Student: What is the target, and where is its binding site?

Tutor: It is RelE, the toxin of an alphaproteobacterial RelE/RelB toxin-antitoxin system. Our antibody Fv faces its C-terminal helix, a helix near its N-terminus, and nearby strand and loop residues. The structures and binding outcomes are all predictions, with no measurements behind them.

Student: The target sequence is: MHAVIETNAYLSAAKDAGMSDHERTAVVDMIAANPQIGEIMPGCGGARKLRFAKPGKGKSGGYRVISYFAGDDIPVFLLTVFGKGEKVSLSQGERNALAALTKTLRSTL

The starting Fv is: VH: QVQLQESGAGLVKPSETLSLTCGVAGGSFNYQLWSWIRQPPGKGLEWIGEIDIGGDTNYNPSLKSRVTISVDTSKSQFSLKLSSVTAADTAVYYCARLEWTARLSIVIAYWGQGTLVTVSS VL: DIQMTQSPSILSASVGDRVTITCRASQSISRNLAWYQQKPGKAPTLVIYDASNLQSGVPSRFSGTESGTEFTLTISSLQPDDFATYYCQQNYSSSLTFGQGTKLEIK

Predicted structure:
Amino acid sequence: MHAVIETNAYLSAAKDAGMSDHERTAVVDMIAANPQIGEIMPGCGGARKLRFAKPGKGKSGGYRVISYFAGDDIPVFLLTVFGKGEKVSLSQGERNALAALTKTLRSTL
Amino acid sequence: QVQLQESGAGLVKPSETLSLTCGVAGGSFNYQLWSWIRQPPGKGLEWIGEIDIGGDTNYNPSLKSRVTISVDTSKSQFSLKLSSVTAADTAVYYCARLEWTARLSIVIAYWGQGTLVTVSS
Amino acid sequence: DIQMTQSPSILSASVGDRVTITCRASQSISRNLAWYQQKPGKAPTLVIYDASNLQSGVPSRFSGTESGTEFTLTISSLQPDDFATYYCQQNYSSSLTFGQGTKLEIK
């Protein structure tokens, strides 16, 4: 089981997307069990996108969780999340911000 | 919860180096981006630069030739040196912690109290 | 270098007024704009991030909008606590840039 950190940006985005405490726990548990889950997003510093379906609401819903796995000795960071119907189409500025954030997160010690 | 406190000399002579330290308490020093901002008396805010815990910096282009920001992880501190100061560098200096927002932009979330540094002969 | 131009420099208003402060960017910055409030002798505090998102703990009378390169901060019904200086700040580029500030004074 891998350590998972919910960043302040992620927690804010989860609240905006209407994620329940139960859904947040489920995402953490899933990523802790499989830290490299999801697809690497090009140009985003190695950040990954994972689709997480809402319980009981499959067709309308699913969150897109953005995570960063840097290695076995570093926690997986949850960077942000998009609610259902949000387009995960990042601008160049947003891609650059993700790359800077992932660099900051892996620069510890 | 996180607390930042600036310290250093409040008076610096022209042409010398301004030197400040920010002590960080009450929060994780790791995984954060640290910054200095200044404000001349009665004037607006100017971002000076930022540093991550690995020591990588990003500076305001207008100040870059005179600015050094550094980090001391063992003391949970980061510092500012500004060389060759003039009266124009008289300002309140703030240390700060940056954060990414839900939309992945950077904001200045936590500010120190600020310390006035006067450049005078 | 992205320049942020605020207007007006000084705004005189009364409690209960609707006030609007404008910030214009020298180029497109998407929604990468924040608003800060600063009271005399204090550090600034975040009010609005990502152009229109209200920071936690900020009263709902504050709002932000954007149109092209023009960004506005609106206070719908001014309260005594709202008299302060307001700064916009772009965070689109790696070099963070502030507007010159708008001082909101009691009439």

Tutor: Numbering is sequential along each chain. Binder residues carry VH or VL; all others are the target's. Each trial alters the baseline, the best design so far.

Student: VH Leu104 rests against Thr80 and Leu98. Is VH Leu104Tyr predicted to be beneficial, detrimental, or neutral?

Tutor: Strongly detrimental. No reliable bound structure emerges. The space between strand and helix may not accept a larger ring with a polar tip.

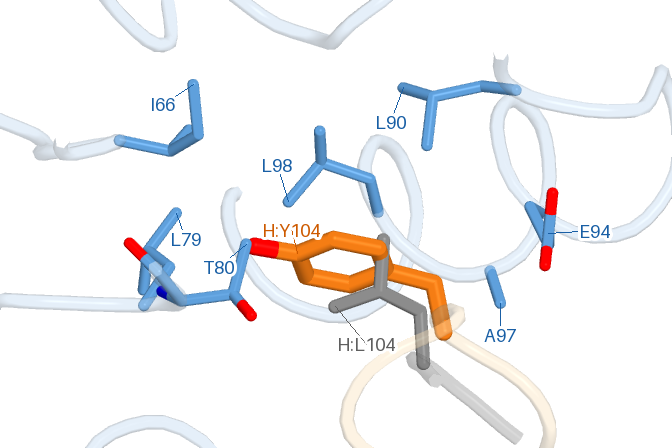
VH Leu104Tyr near Thr80 and Leu98, with the old side chain gray, the new one orange and target residues blue. Here and below, any dashes link polar atoms that lie close in one sampled model; some don't hold up in repeat predictions, and the text doesn't count them.

Student: VH Trp100 lies against Leu101 and Thr104. Which direction does predicted binding move with VH Trp100Tyr?

Tutor: Sharply downward. The Fv cannot be placed confidently. Perhaps tyrosine's shape and hydroxyl suit this largely nonpolar patch poorly.

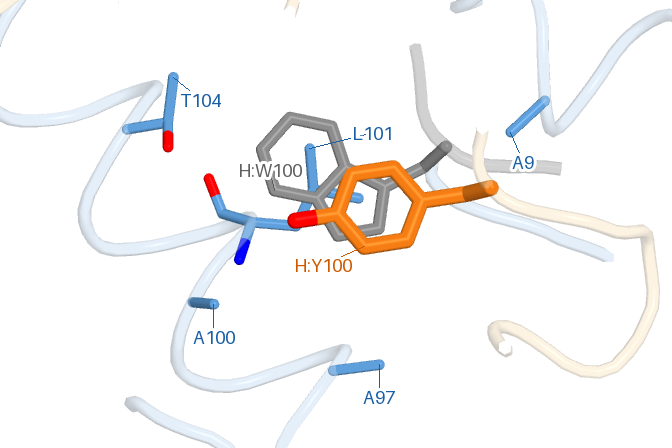
VH Trp100Tyr beside Leu101 and Thr104.

Student: VH Asp56 forms a salt bridge with Lys103, and VL Tyr92 grazes Gly93. What is the net effect of VH Asp56Ala/VL Tyr92Phe?

Tutor: A large predicted loss, with no dependable pose. A charge and a hydroxyl disappear together, so neither change can be blamed alone.

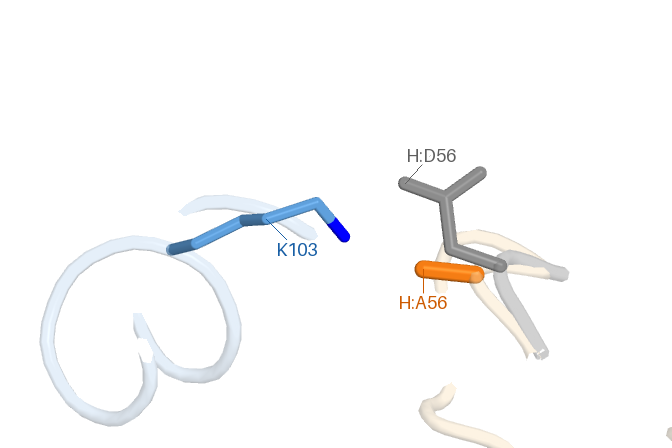
VH Asp56Ala near Lys103, with the variant overlaid on the baseline pose.

Student: VH Arg97 only brushes Asn8. Which label fits VH Arg97Tyr?

Tutor: Severely detrimental in the prediction, leaving the binding mode uncertain. That faint contact doesn't explain it; the arginine may instead support CDR-H3 from the loop's base.

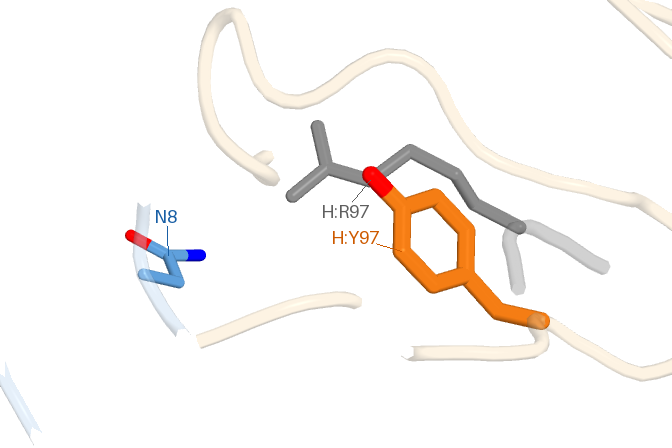
VH Arg97Tyr beside Asn8.

Student: VH Tyr31 packs against Phe77 and Leu105. Which way does binding go with VH Tyr31Ser?

Tutor: Far downward, as modelled. No convincing complex forms, possibly because serine is too short to cover those hydrophobic residues.

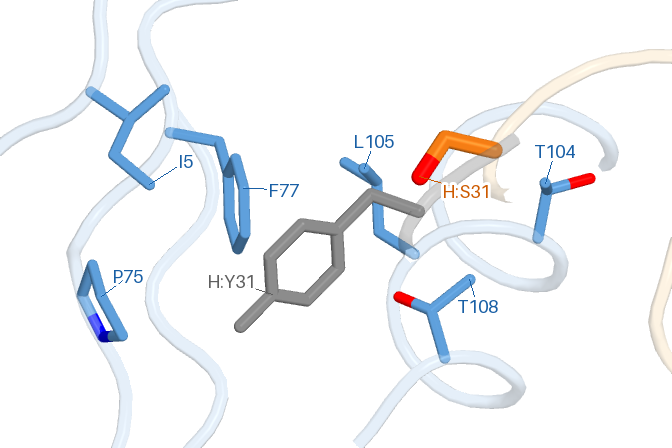
VH Tyr31Ser near Phe77, Leu105 and Thr108.

Student: What is the net effect of VH Asp56Lys, reversing the charge that pairs with Lys103?

Tutor: A heavy loss in predicted binding, with no trustworthy placement. Lysine probably fits less well than the short aspartate and may repel Lys103. The starting design remains the baseline.

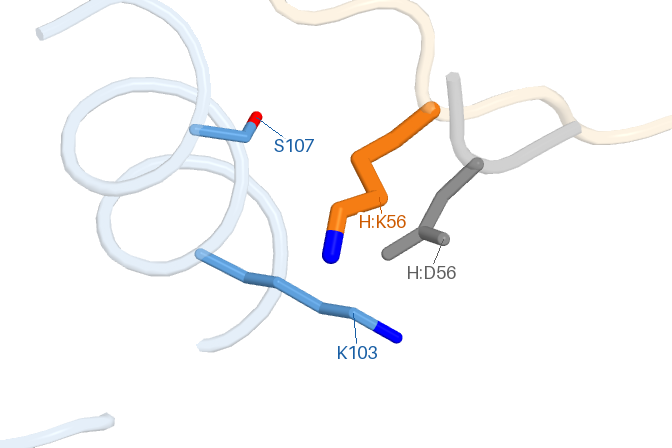
VH Asp56Lys near Lys103 and Ser107.

Student: VH Asp52 also makes a salt bridge with Lys103. How would you label VH Asp52Thr?

Tutor: Beneficial, by prediction, and it becomes the baseline. Threonine packs against Thr104 and Ser107 and hydrogen-bonds to Ser107, as the VH Gly54 backbone now does too. Its methyl and hydroxyl seem to suit this helix face enough to outweigh losing both its own position's salt bridge and that of VH Asp56.

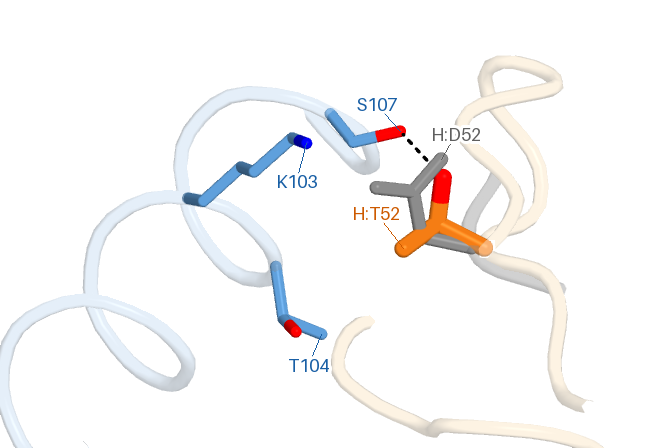
VH Asp52Thr beside Lys103, Thr104 and Ser107.

Student: VH Asp56 still leans on Lys103, while VH Arg103 skims Glu94. Where does binding move with VH Asp56Phe/Arg103Thr?

Tutor: Steeply downward in the prediction, without a credible pose. Either the bulky ring or the removal of charges that complement the target could be responsible.

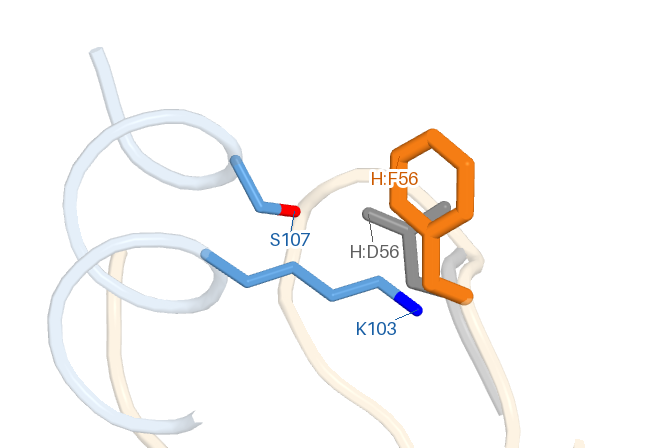
VH Asp56Phe near Lys103 and Ser107, with the variant superimposed on the baseline pose.

Student: VH Tyr31 now touches Ile5, Phe77, Leu105 and Thr108. VH Ala102 meets Ser12 and Ala13, and its backbone hydrogen-bonds to Thr80. What is the net result of VH Tyr31Gln/Ala102Leu?

Tutor: A large computed loss. The Fv has no reliable placement. Lost aromatic packing, crowding by leucine, or both may contribute.

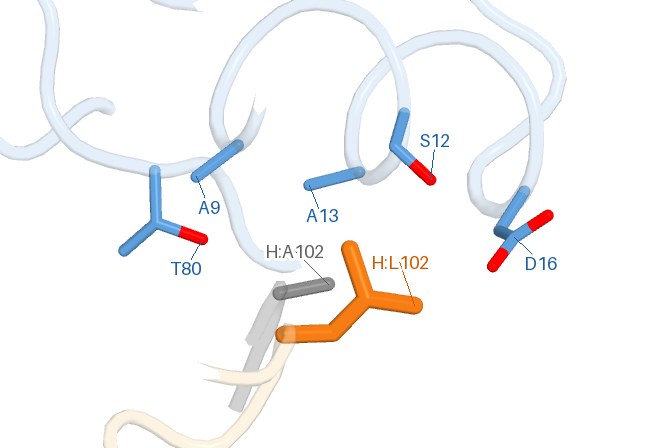
VH Ala102Leu near Ser12, Ala13 and Thr80.

Student: VL Tyr92 sits against Gly93. Is VL Tyr92Leu beneficial, detrimental, or neutral?

Tutor: Detrimental, as predicted binding falls. Leucine still touches Gly93, but the VH Gly54 backbone loses its hydrogen bond to Ser107. The ring may help set the whole Fv's angle against the helix.

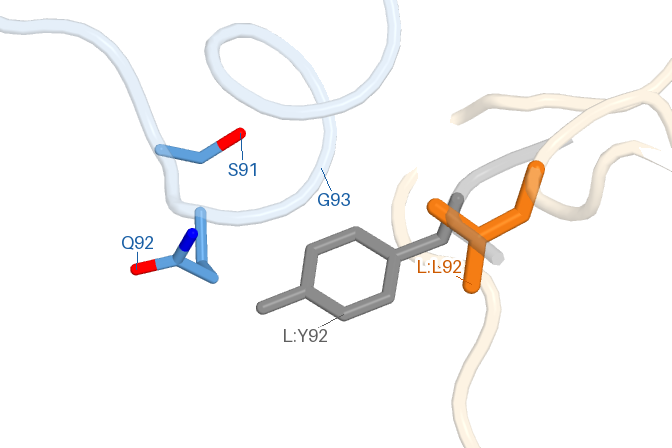
VL Tyr92Leu beside Ser91, Gln92 and Gly93.

Student: The baseline keeps that VH Gly54 bond, and VH Trp100 still covers Leu101 and Thr104. Which direction does VH Gly54Ser/Trp100Pro take binding?

Tutor: Far downward, computationally, with no settled pose. Replacing glycine and introducing proline both restrict the backbone, so either loop might be distorted.

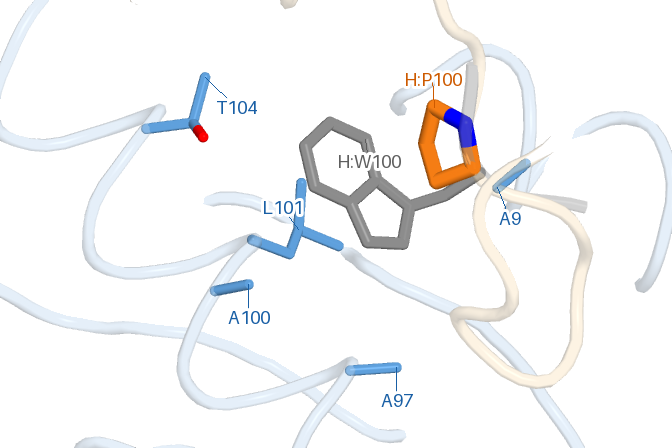
VH Trp100Pro near Leu101 and Thr104, with the variant placed on the baseline pose.

Student: VH Ile53 touches Thr108. What is the net effect of changing it along with that same tryptophan, in VH Ile53His/Trp100Ile?

Tutor: A net gain in predicted binding, and both changes enter the baseline. VH His53 meets Ser107 and Thr108, while VH Ile100 nestles against Ala97, Ala100 and Leu101. VH Leu104 adds contacts with Leu90 and Glu94, and VH Ile106 with Ala97. In exchange, VH Tyr31 leaves Phe77, and Ser107 loses its packing with VH Thr52 and its bond to VH Gly54. A compact aliphatic side chain may seat CDR-H3 better on the helix, though neither change is tested alone.

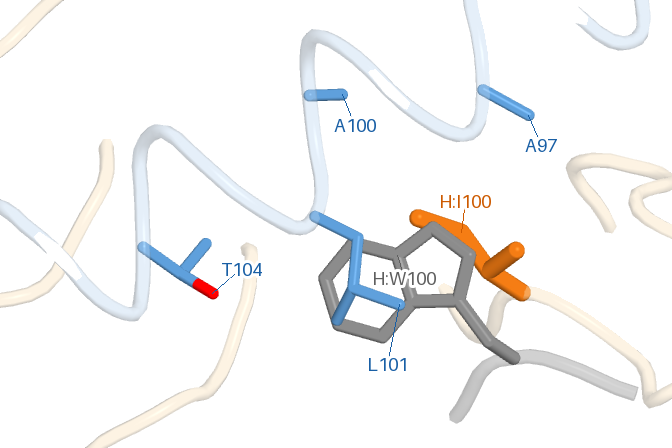
VH Trp100Ile beside Ala97, Ala100, Leu101 and Thr104.

Student: VH Ala102 now touches Ala13 and keeps its backbone bond to Thr80. Which label suits VH Ala102Leu alone?

Tutor: Detrimental, according to the prediction. Leucine contacts Ser12 instead, and the Thr80 bond is gone. Its branched, nonpolar bulk may push the backbone away from the strand.

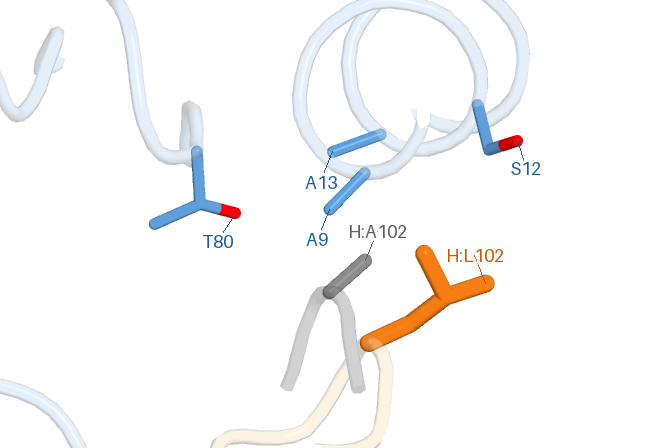
VH Ala102Leu among Ala9, Ser12, Ala13 and Thr80.

Student: VL Tyr92 now rests on Gln92 and has a backbone hydrogen bond to Asn96. Which way does binding move with VL Tyr92Lys?

Tutor: Downward, as modelled. Lysine packs and forms a salt bridge with Glu94, and makes a backbone bond to Ser91. However, VH Thr52 and VH Asp56 lose hydrogen bonds to Ser107, and VH Ile100 leaves Ala100. The local gain seems to cost the fit farther along the helix.

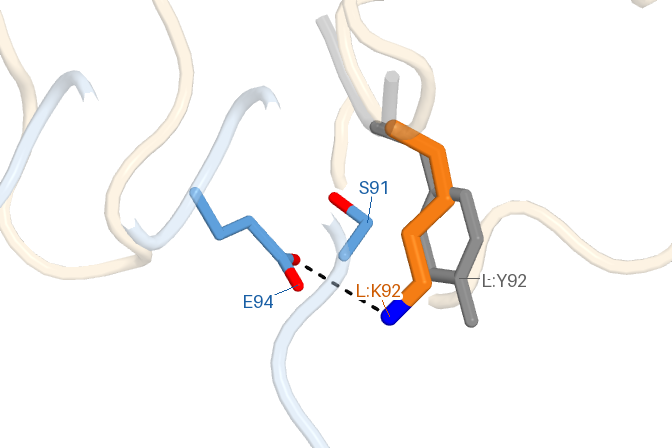
VL Tyr92Lys near Ser91 and Glu94, with the baseline binder overlaid on the new pose.

Student: VH Ala102 still meets Ala13 and Thr80, while VL Asn53 has no consistent target contact. What is the net effect of VH Ala102Asn/VL Asn53Arg?

Tutor: A predicted net gain, and both changes are carried forward. VH Asn102 keeps the Thr80 backbone bond, packs against Ala9 and Ala13, and hydrogen-bonds to Ser12 and Asp16. VH Arg103 also reaches Phe82. VL Arg53 finds no lasting partner, so the amide's bonds are a tempting explanation, but the paired changes leave the credit unresolved.

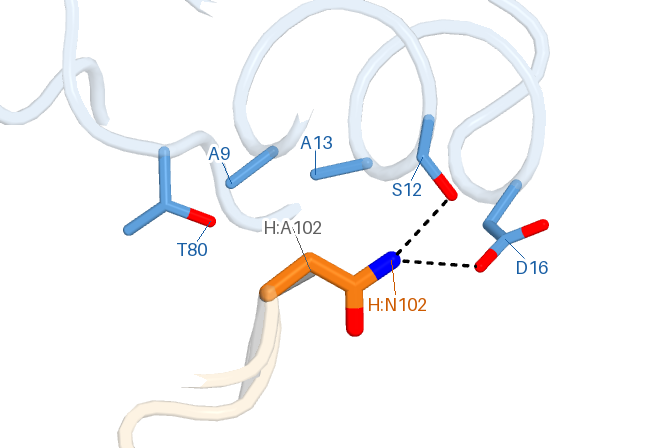
VH Ala102Asn near Ser12, Asp16 and Thr80.

Student: VH Leu104 is now surrounded by Thr80, Phe82, Leu90, Glu94 and Leu98. Choose a label for VH Leu104Gln.

Tutor: Strongly detrimental in the prediction, with no dependable complex. Together with the tyrosine result, this suggests a pocket that prefers leucine's shape and tolerates polar groups poorly.

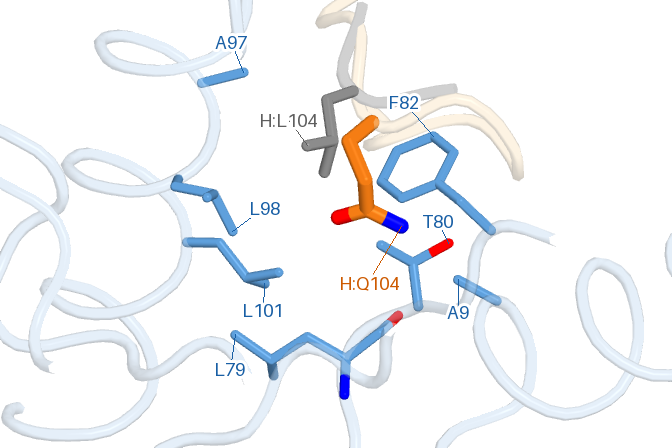
VH Leu104Gln near Thr80, Phe82 and Leu98, with the variant overlaid on the baseline pose.

Student: VH Tyr31 touches Leu105 and Thr108, and VH Asn102 bonds to Ser12, Asp16 and Thr80. Which direction does binding move with VH Tyr31Gln/Asn102Met?

Tutor: Nowhere; predicted binding stays about flat, and the baseline stands. VH Gln31 touches Thr104 and Thr108. VH Met102 keeps the Thr80 bond and lies along Ala9, Ser12, Ala13 and Asp16. Salt bridges link VH Asp56 to Lys103 and VL Arg53 to Asp16, and VL Tyr92 reaches Ser91. Meanwhile VH Leu33 and VH Thr52 leave Thr104, and VH Thr52 loses its Ser107 bond. Gains and losses plausibly cancel.

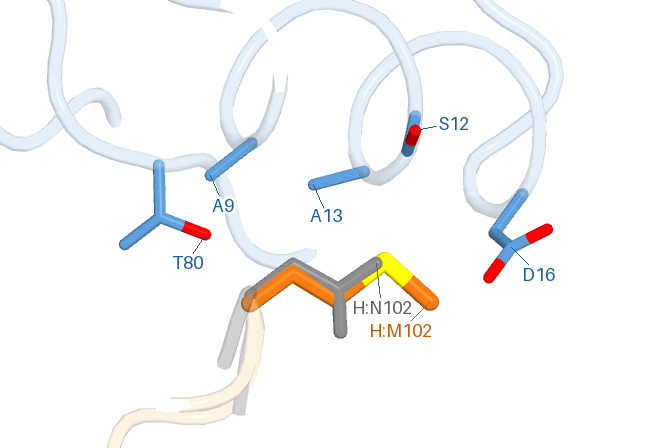
VH Asn102Met among Ala9, Ser12, Ala13, Asp16 and Thr80.

Student: Which design is best overall?

Tutor: The one carrying VH Asp52Thr/Ile53His/Trp100Ile/Ala102Asn and VL Asn53Arg. It is predicted to bind far better than the start, with a confidently modelled interface.

Its sequence is: VH: QVQLQESGAGLVKPSETLSLTCGVAGGSFNYQLWSWIRQPPGKGLEWIGEITHGGDTNYNPSLKSRVTISVDTSKSQFSLKLSSVTAADTAVYYCARLEITNRLSIVIAYWGQGTLVTVSS VL: DIQMTQSPSILSASVGDRVTITCRASQSISRNLAWYQQKPGKAPTLVIYDASRLQSGVPSRFSGTESGTEFTLTISSLQPDDFATYYCQQNYSSSLTFGQGTKLEIK

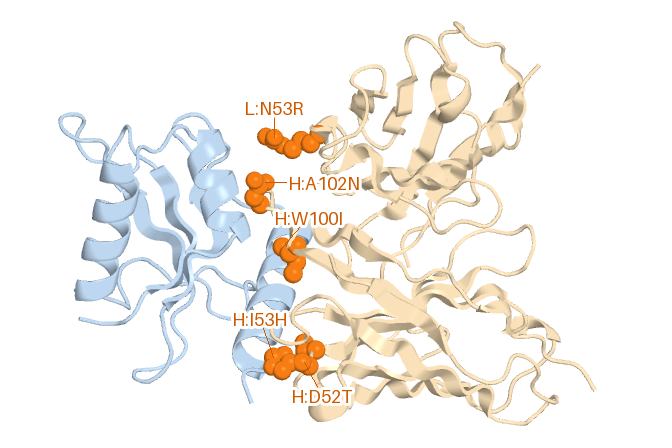
The final complex, with the target pale blue, the binder pale orange and side chains that differ from the start as orange spheres.

Student: So what does this target want from a binder?

Tutor: The predictions favor an aliphatic core in CDR-H3: VH Leu104 among Phe82, Leu90 and Leu98, VH Ile100 against Ala97, Ala100 and Leu101, and VH Ile106 on Ala97. At VH position 102 they favor keeping the backbone bond to Thr80, as alanine, asparagine and methionine do, with asparagine also bonding to Ser12 and Asp16.

Toward the helix's end, they favor polar side chains that both pack and hydrogen-bond, with VH Thr52, VH His53 and VH Asp56 gathered around Ser107. Nearby, VH Tyr31 covers Leu105 and Thr108; serine fares badly there, while glutamine is tolerated in only one of its pairings. At the helix's start, VL Tyr92 does better than leucine or lysine.

They argue against tyrosine or glutamine at VH 104, tyrosine at VH 97 or VH 100, leucine at VH 102, and lysine at VH 56. They also caution against accepting a new salt bridge at the expense of packing and hydrogen bonds along the helix.